The target is a signal transduction histidine kinase dimerisation/phosphoacceptor domain-containing protein from Mucilaginibacter.

Target sequence: MKSPAKDKTKANSPGKTSDDTLRTLKHDINNQLSNILLALEQLRYEIPDASEDCTFYLESISLSTKKINALLKETE

Starting antibody Fv (heavy chain H: and light chain L:, each numbered sequentially; target residues take no prefix): VH: EVKLEESGGGLVQPGGSMKLSCVASGITVSLVVTSWVRQSPEKGLEWVAEIEHAFGGSATHYAASVKGRFTISRDDSKSSVYLQMNNLRPEDTGIYYCTTPAVPVPGFAYWGQGTSLTVSS VL: DIVLTQSPASLAVSLGQRATISCRASESLFYADENLLNWFQQRPGQPPKLLIYAASKLHSGVPARFSGSGSGTDFSLNIHPMEEDDTAMYFCQQSYKLPFTFGGGTKLEIK

This is the structural model for those sequences.
């Protein structure tokens, strides 16, 4: 879950600076990355006897998600 | 399945301190926003504080009525979130709930059973 | 702070009939194509339970006889048909901006 009430003006609001828009975008992306990892955790509970292939894909998604977060941190 | 269990409430005098704990299982607390919401007959349900997921920098936010007196924190290794409450006032009396979202459901989807705090002389 | 005003404060409805609870927000809750208004049920001695999120989306496990509608500042929770287990307090809650706020509640009873 994300918290939209940080009083950030969003990109659909005219007049917002490009730096503020980029900060808002990075925050929103990180919210979605966190949601993806949470969903993967819940999914693992729902398929306790997952095949090797299924487990591999779950781990691959998790790794890619963490890599995206690391790339975003590099832009700070 | 997700479980949240609050503890640490009790009776305390005005000006005192209390620390609440929320232990989570079935969910990684660093991946969700965790919130404290309190309930009293006089004020109903009130959002108190939140701590953001780690990807959002674990930023904290507080209701104006508790800012400067309450501190929310998270210990990922213990799957726990805490609310340190200082300089307590009678109006802080209530049942304190720990809550988290459930993707894709925002807000307050999972709730503990609550822990009772009474601030009285 | 966004004030949520619920009406009525108390409502008694016959089994099988329709219950309608209103929530009015002091400012629009519309953001990114969603209305950030949620509905909760609270039975005595229990924590709140999420029923509806984003004004109209049914939370998993909630019976289809619950529905939400509205946009902007005016929202409604509908229960039809009313069942005995629906006797509870009902709260609206906004996730549009901090501090997140709740309505004052509506007590719903069987007539």
């Amino acid at each position: 879950m994300k918290s939209p009430a940080k009083d950030k003006t969003k990109a659909n609001s005219p007049g917002k600076t490009s730096d503020d828009t980029l900060r808002t975008l990075k925050h929103d992306i990180n919210n979605q990355l966190s949601n993806i990892l949470l969903a993967l955790e819940q999914l693992r509970y729902e398929i306790p006897d997952a095949s090797e292939d299924c487990t591999f894909y779950l781990e691959s998604i998790s790794l890619s998600t963490k890599k995206i977060n690391a790339l975003l941190k590099e832009t700070e | 399945e997700v479980k949240l269990e609050e503890s640490g409430g009790g009776l305390v005098q005005p000006g005192g301190s209390m620390k609440l704990s929320c232990v989570a299982s079935g969910i990684t607390v660093s991946l969700v926003v965790t919130s404290w919401v309190r309930q009293s007959p006089e004020k109903g349900l009130e959002w108190v504080a939140e701590i953001e997921h780690a990807f959002g920098g674990s930023a904290t936010h507080y209701a104006a009525s508790v800012k400067g007196r309450f501190t929310i924190s998270r210990d990922d290794s213990k799957s726990s979130v805490y609310l340190q409450m200082n300089n307590l006032r009678p109006e802080d009396t209530g049942i304190y709930y720990c809550t988290t979202p459930a993707v894709p459901v925002p807000g307050f989807a999972y709730w503990g059973q609550g822990t009772s705090l009474t601030v009285s002389s | 702070d966004i004030v949520l005003t619920q009406s009525p404060a108390s409502l008694a409805v016959s089994l099988g009939q329709r219950a309608t609870i209103s929530c009015r927000a002091s400012e629009s809750l519309f953001y990114a194509d969603e209305n950030l208004l949620n509905w909760f049920q609270q039975r005595p001695g229990q924590p709140p339970k999420l029923l509806i999120y984003a004004a109209s989306k049914l939370h998993s496990g909630v019976p289809a006889r619950f529905s939400g509608s509205g946009s902007g500042t005016d929202f409604s929770l509908n229960i039809h048909p009313m069942e005995e287990d629906d006797t509870a307090m009902y709260f609206c809650q906004q996730s549009y901006k901090l501090p997140f706020t709740f309505g004052g509640g509506t007590k719903l009873e069987i007539k």

Every structure and outcome here is a computed prediction, not a laboratory measurement.

The first variant has methionine in place of H:Phe55, arginine in place of L:Tyr31 and tyrosine in place of L:Phe100. It is predicted to bind more favorably than the starting design and becomes the reference. The starting antibody has no reliable placement on the target. Now H:Met55, in CDR-H2, hydrogen-bonds to Asn30 and Asn69 through backbone atoms and rests against Leu33, Ser34, Leu37, Thr65, Lys66 and Asn69. A flexible methionine may fit here better than a rigid ring. Neither light-chain residue makes lasting contact, but their contribution cannot be excluded.

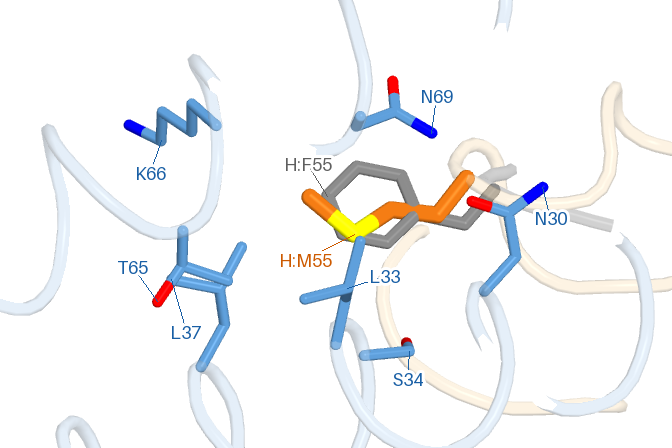
Methionine in place of H:Phe55 near Asn30, Leu33, Leu37 and Asn69, with the old side chain gray, the new one orange and target residues blue. In every panel, a dashed line is a polar contact in that particular model; only those that persist from model to model count as bonds in the text.

With isoleucine in place of H:Val32, tryptophan in place of H:His53 and serine in place of H:Val103, the predicted grip loosens. In the reference, both valines touch Leu38, H:Val103 also meets Asn35, and H:His53 hydrogen-bonds to Asn31 while lying against Asn30 and Ser34. The variant has no dependable pose. Tryptophan may crowd that polar patch, and serine offers Leu38 little hydrophobic surface.

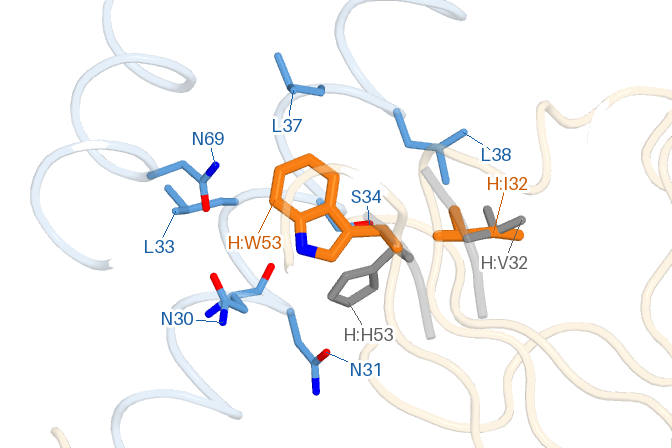
Tryptophan in place of H:His53 and isoleucine in place of H:Val32, with Asn30, Asn31, Ser34 and Leu38.

Arginine in place of H:Glu52 probably makes no real difference to predicted binding. The glutamate only grazes His27, whereas arginine hydrogen-bonds to both His27 and Asn31. However, H:Met55 loses its contact with Lys66 and its backbone bond to Asn69, which may cancel the gain. The reference stays.

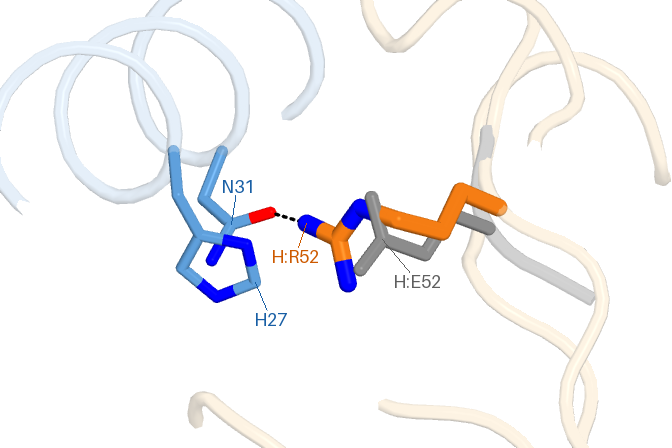
Arginine in place of H:Glu52, with His27 and Asn31.

If valine goes in place of H:Leu31, leucine in place of H:Glu52 and asparagine in place of H:Gly56, the predicted verdict is severe impairment. No convincing pose remains. H:Glu52 and H:Gly56 only brush the target, but H:Leu31 in CDR-H1 covers Leu37 and Leu38 and makes a backbone hydrogen bond to Ser34. The shorter valine may fail to reach those leucines, though it is not tested alone.

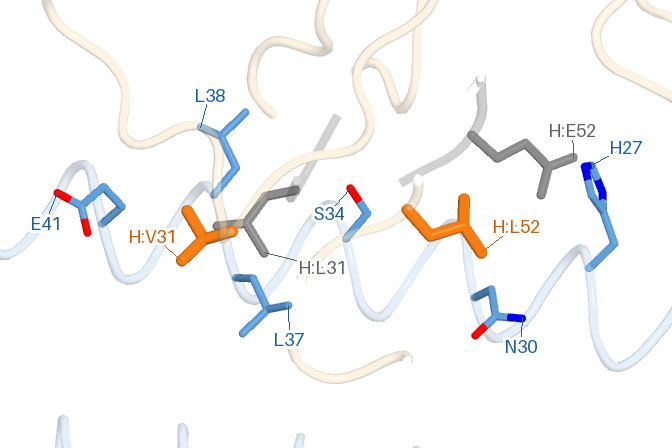
Valine in place of H:Leu31 and leucine in place of H:Glu52, with His27, Ser34, Leu37 and Leu38.

The variant with glycine in place of H:Leu31, isoleucine in place of H:Val32 and lysine in place of H:Gly56 is predicted to bind far less favorably than the reference. Again the antibody finds no clear position. Glycine removes the side chain that covers Leu37 and Leu38, a plausible cause, although the changes facing Leu38 and Asn30 could also contribute.

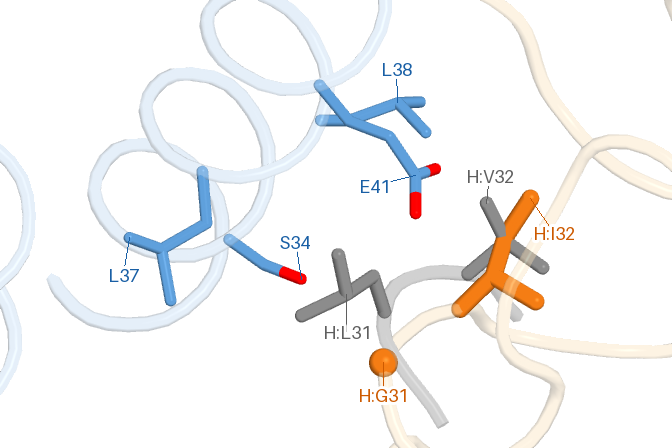
Glycine in place of H:Leu31 and isoleucine in place of H:Val32, overlaid on the earlier design's pose, with Ser34, Leu37, Leu38 and Glu41.

With glycine in place of H:Ala102, the modelled grip neither tightens nor loosens appreciably. This CDR-H3 alanine makes no consistent contact, and glycine just skims Leu38. Neighboring H:Val103 picks up Ala39, perhaps because the loop bends more freely, but the mutation is not kept.

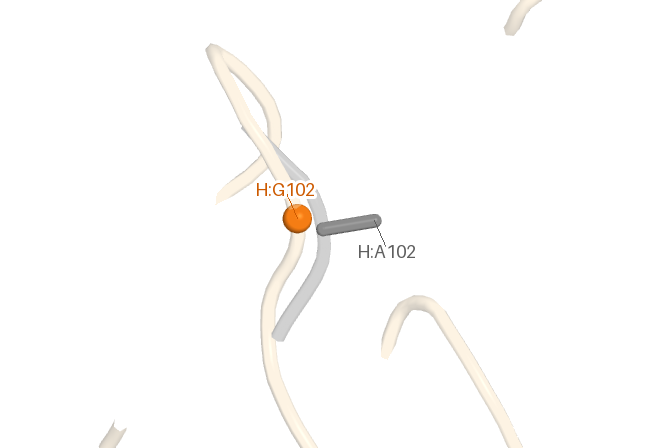
Glycine in place of H:Ala102, with no target residue close enough to show.

Glutamine in place of H:Gly56 is expected to leave binding about where it is. Glycine hardly reaches Asn30, while the glutamine hydrogen-bonds to it and leans on His27. Meanwhile H:Met55 lets go of Lys66. The position evidently has room for a polar side chain, but the reference is unchanged.

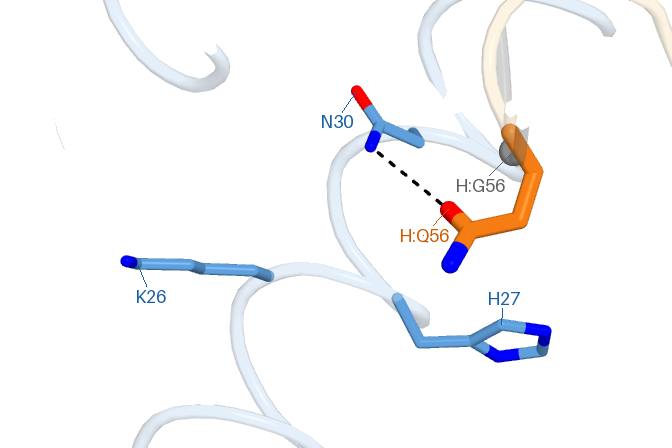
Glutamine in place of H:Gly56, with Lys26, His27 and Asn30.

Introduce proline in place of H:Ile27, glycine in place of H:Thr28 and phenylalanine in place of H:Leu31, and the computed verdict is impairment. The pose becomes uncertain. All three original residues engage the target: H:Ile27 touches Leu38, H:Thr28 hydrogen-bonds to Glu41, and H:Leu31 spans Leu37 and Leu38. Glycine lacks threonine's hydroxyl, proline constrains the backbone and phenylalanine is bulkier than leucine, so any of them might unsettle CDR-H1.

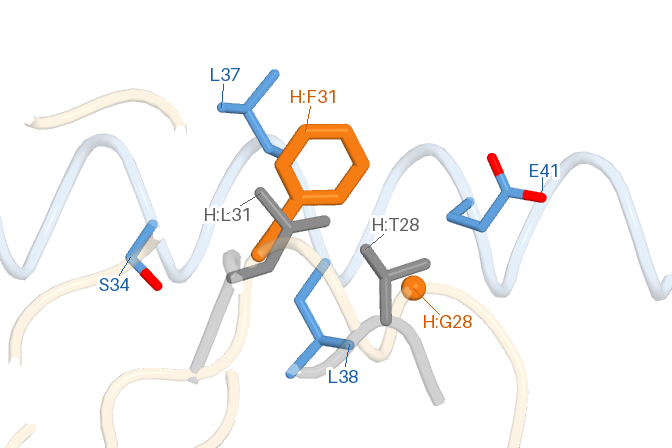
Phenylalanine in place of H:Leu31 and glycine in place of H:Thr28, with Ser34, Leu37, Leu38 and Glu41.

Another variant combines glycine in place of H:Ala102, threonine in place of L:Ser28 and serine in place of L:Lys97. Its modelled binding is more favorable, and it becomes the reference. None of these positions holds a steady contact before or after, so the contacts do not explain the gain. Since the glycine alone is roughly neutral, the light-chain mutations or the combination may be responsible.

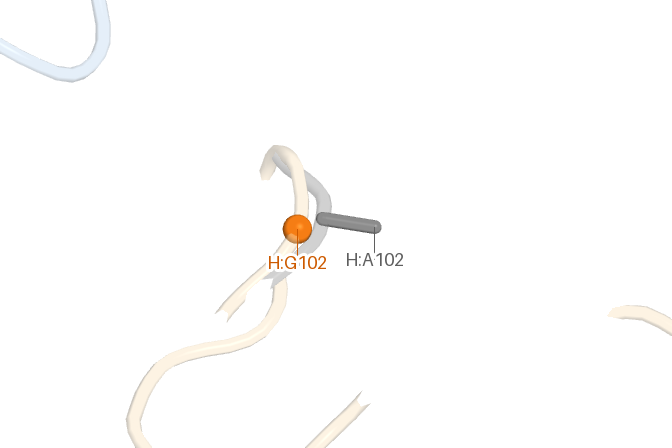
Glycine in place of H:Ala102, with no target residue in range.

With leucine in place of H:Ala54, the predicted grip tightens, and this mutation is carried forward too. Leucine, like alanine, only brushes Lys73. The visible change is next door, where H:Met55 gains packing against Asn30 and gives up Lys66. The larger neighbor may help seat the methionine, an indirect benefit.

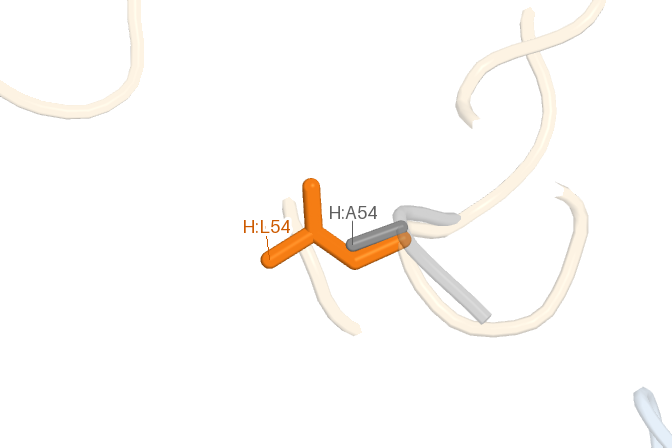
Leucine in place of H:Ala54, with no target residue near enough to draw.

Arginine in place of H:Gly26 is expected to impair binding. Glycine scarcely meets Gln42, whereas the arginine makes a backbone hydrogen bond to it and lies against Tyr45. But the pose shifts. H:Thr28, H:Val32 and H:Met55 gain contacts, while H:Leu31 loses the one it now has with Glu41. Added contacts need not mean a better fit, and glycine may allow a loop shape that arginine disfavors. The reference keeps its glycine.

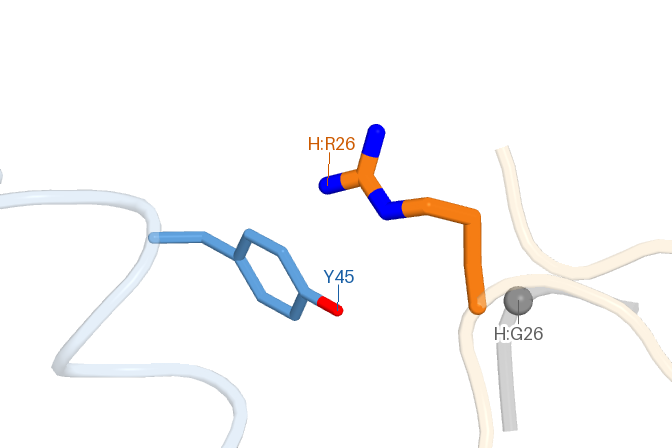
Arginine in place of H:Gly26, with Tyr45.

If leucine goes in place of H:Ile27, phenylalanine in place of H:Leu31 and lysine in place of H:Gly102, the modelled verdict is heavy impairment. No trustworthy pose survives. The first two mutations reshape the hydrophobic cover over Leu37 and Leu38, and the third puts a long, charged side chain where glycine just reaches Asn35. Every replacement of H:Leu31 accompanies a lost pose, though always alongside other mutations.

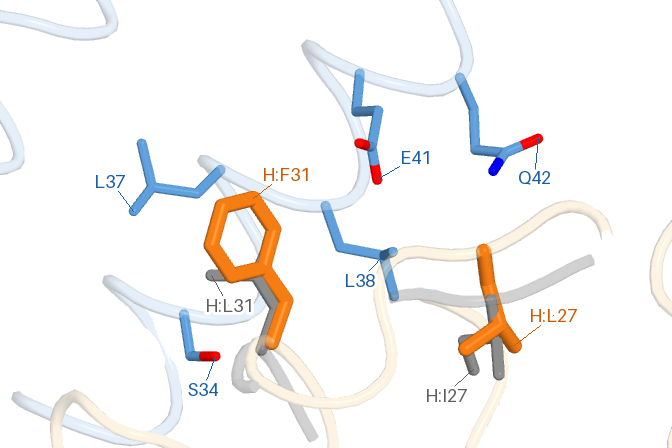
Phenylalanine in place of H:Leu31 and leucine in place of H:Ile27, with Leu37, Leu38, Glu41 and Gln42.

The variant with arginine in place of H:Glu52 and glycine in place of H:Pro101 is predicted to bind more favorably and takes over as the reference. Arginine trades a glancing contact with His27 for a hydrogen bond to Asn31. Position H:101 stays off the target, but further along CDR-H3, H:Val103 gains Ala39 and H:Pro106 gains Asn31. Replacing a rigid proline may let the loop settle against the helix. The arginine alone is about neutral in an earlier reference, so the gain may depend on the glycine or on the mutations kept since.

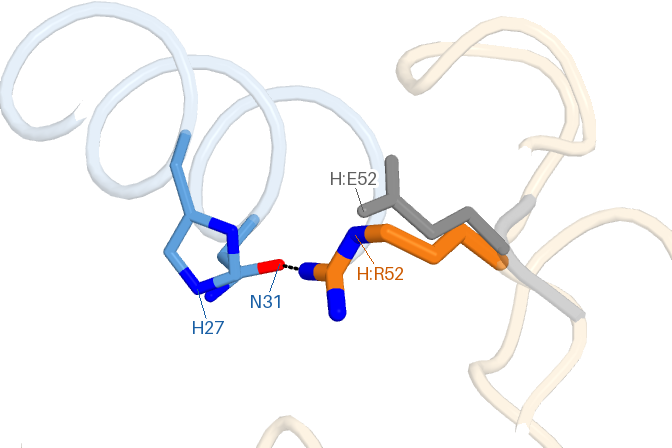
Arginine in place of H:Glu52, shown with His27 and Asn31.

With arginine in place of H:Gly26, glutamate in place of H:Pro104 and aspartate in place of L:Tyr96, the computed grip loosens. The glutamate preserves proline's backbone bond to Asn35, position H:26 still only grazes Gln42, and L:96 stays clear of the target. Yet the pose moves. H:Val32 gains Leu38 and H:Arg52 gains His27, but H:Ile27 leaves Leu38, H:Val103 leaves Asn35 and H:Pro106 leaves Asn31. Arginine at H:26 is a suspect, since it also shifts the pose on its own.

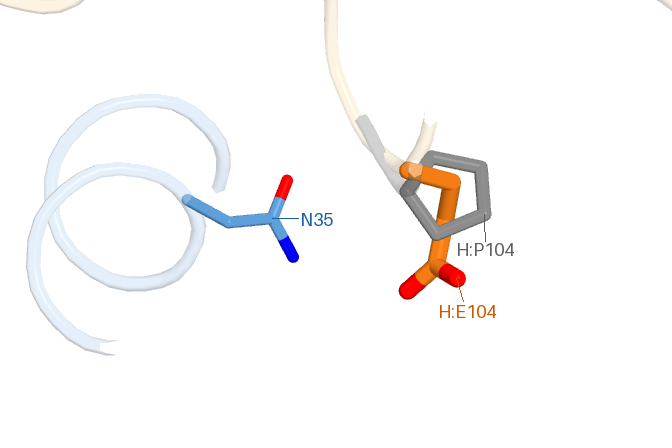
Glutamate in place of H:Pro104, with Asn35.

Aspartate in place of L:Ser95 probably has little effect on modelled binding. Neither residue makes steady contact from this CDR-L3 position, so the new charge apparently has no target partner. The reference stands.

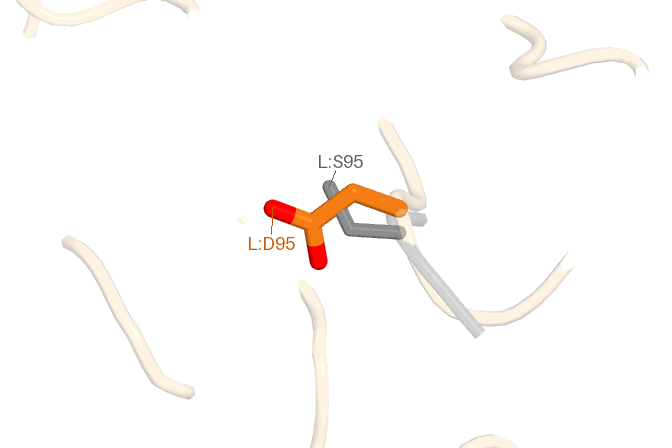
Aspartate in place of L:Ser95, with no target residue close enough to appear.

Put leucine in place of H:Val32, asparagine in place of H:His53 and valine in place of L:Tyr100, and the predicted verdict is a large impairment. Leucine sits more firmly on Leu38, and asparagine hydrogen-bonds to Asn31 and Ser34. However, histidine's packing on Asn30 disappears, as does tyrosine's light touch on His27. Although H:Arg52 gains His27, it loses its bond to Asn31, H:Leu31 loses its backbone bond to Ser34, and H:Val103 loses Ala39. Local gains seem to come at the expense of the surrounding network.

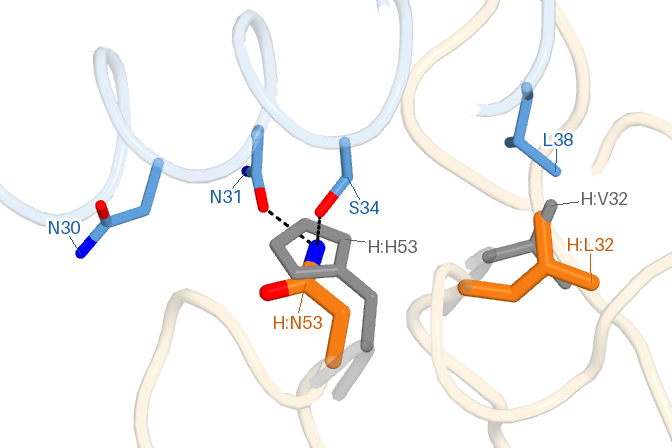
Asparagine in place of H:His53 and leucine in place of H:Val32, with Asn30, Asn31, Ser34 and Leu38.

The best design overall is the reference that gains H:Arg52 and H:Gly101. It also carries H:Leu54, H:Met55, H:Gly102, L:Thr28, L:Arg31, L:Ser97 and L:Tyr100. It is predicted to bind far better than the starting antibody, with moderate confidence in the interface.

Its sequence: VH: EVKLEESGGGLVQPGGSMKLSCVASGITVSLVVTSWVRQSPEKGLEWVAEIRHLMGGSATHYAASVKGRFTISRDDSKSSVYLQMNNLRPEDTGIYYCTTGGVPVPGFAYWGQGTSLTVSS VL: DIVLTQSPASLAVSLGQRATISCRASETLFRADENLLNWFQQRPGQPPKLLIYAASKLHSGVPARFSGSGSGTDFSLNIHPMEEDDTAMYFCQQSYSLPYTFGGGTKLEIK

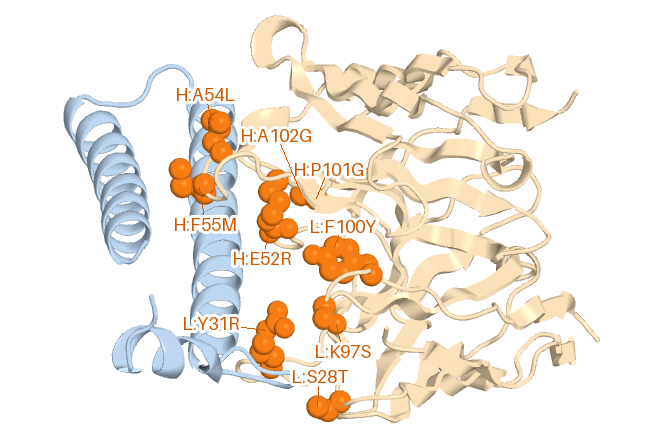
The whole final complex, with the target pale blue, the antibody pale orange and side chains that differ from the start as orange spheres.

The predictions favor a binder that covers the hydrophobic residues of this helical face with aliphatic side chains. H:Ile27, H:Leu31 and H:Val103 gather around Leu38, while flexible H:Met55 lies across Leu33 and Leu37, with leucine preferred to alanine beside it at H:54.

The polar residues call for hydrogen-bonding partners: H:Arg52 and H:His53 for Asn31, and H:Thr28 for Glu41. Backbone bonds link H:Leu31 to Ser34, H:Met55 to Asn30 and Asn69, and H:Pro104 to Asn35. H:Pro106 rests on Asn31, and the light chain contributes L:Arg31, which touches Thr24 and forms a salt bridge with Asp28. Glycines at H:101 and H:102 may help CDR-H3 fit.

The predictions argue against arginine at H:26 and, less directly because those mutations come in groups, against replacing H:Ile27, H:Leu31, H:Val32 or H:His53. They favor preserving the existing pose over adding contacts that disturb it.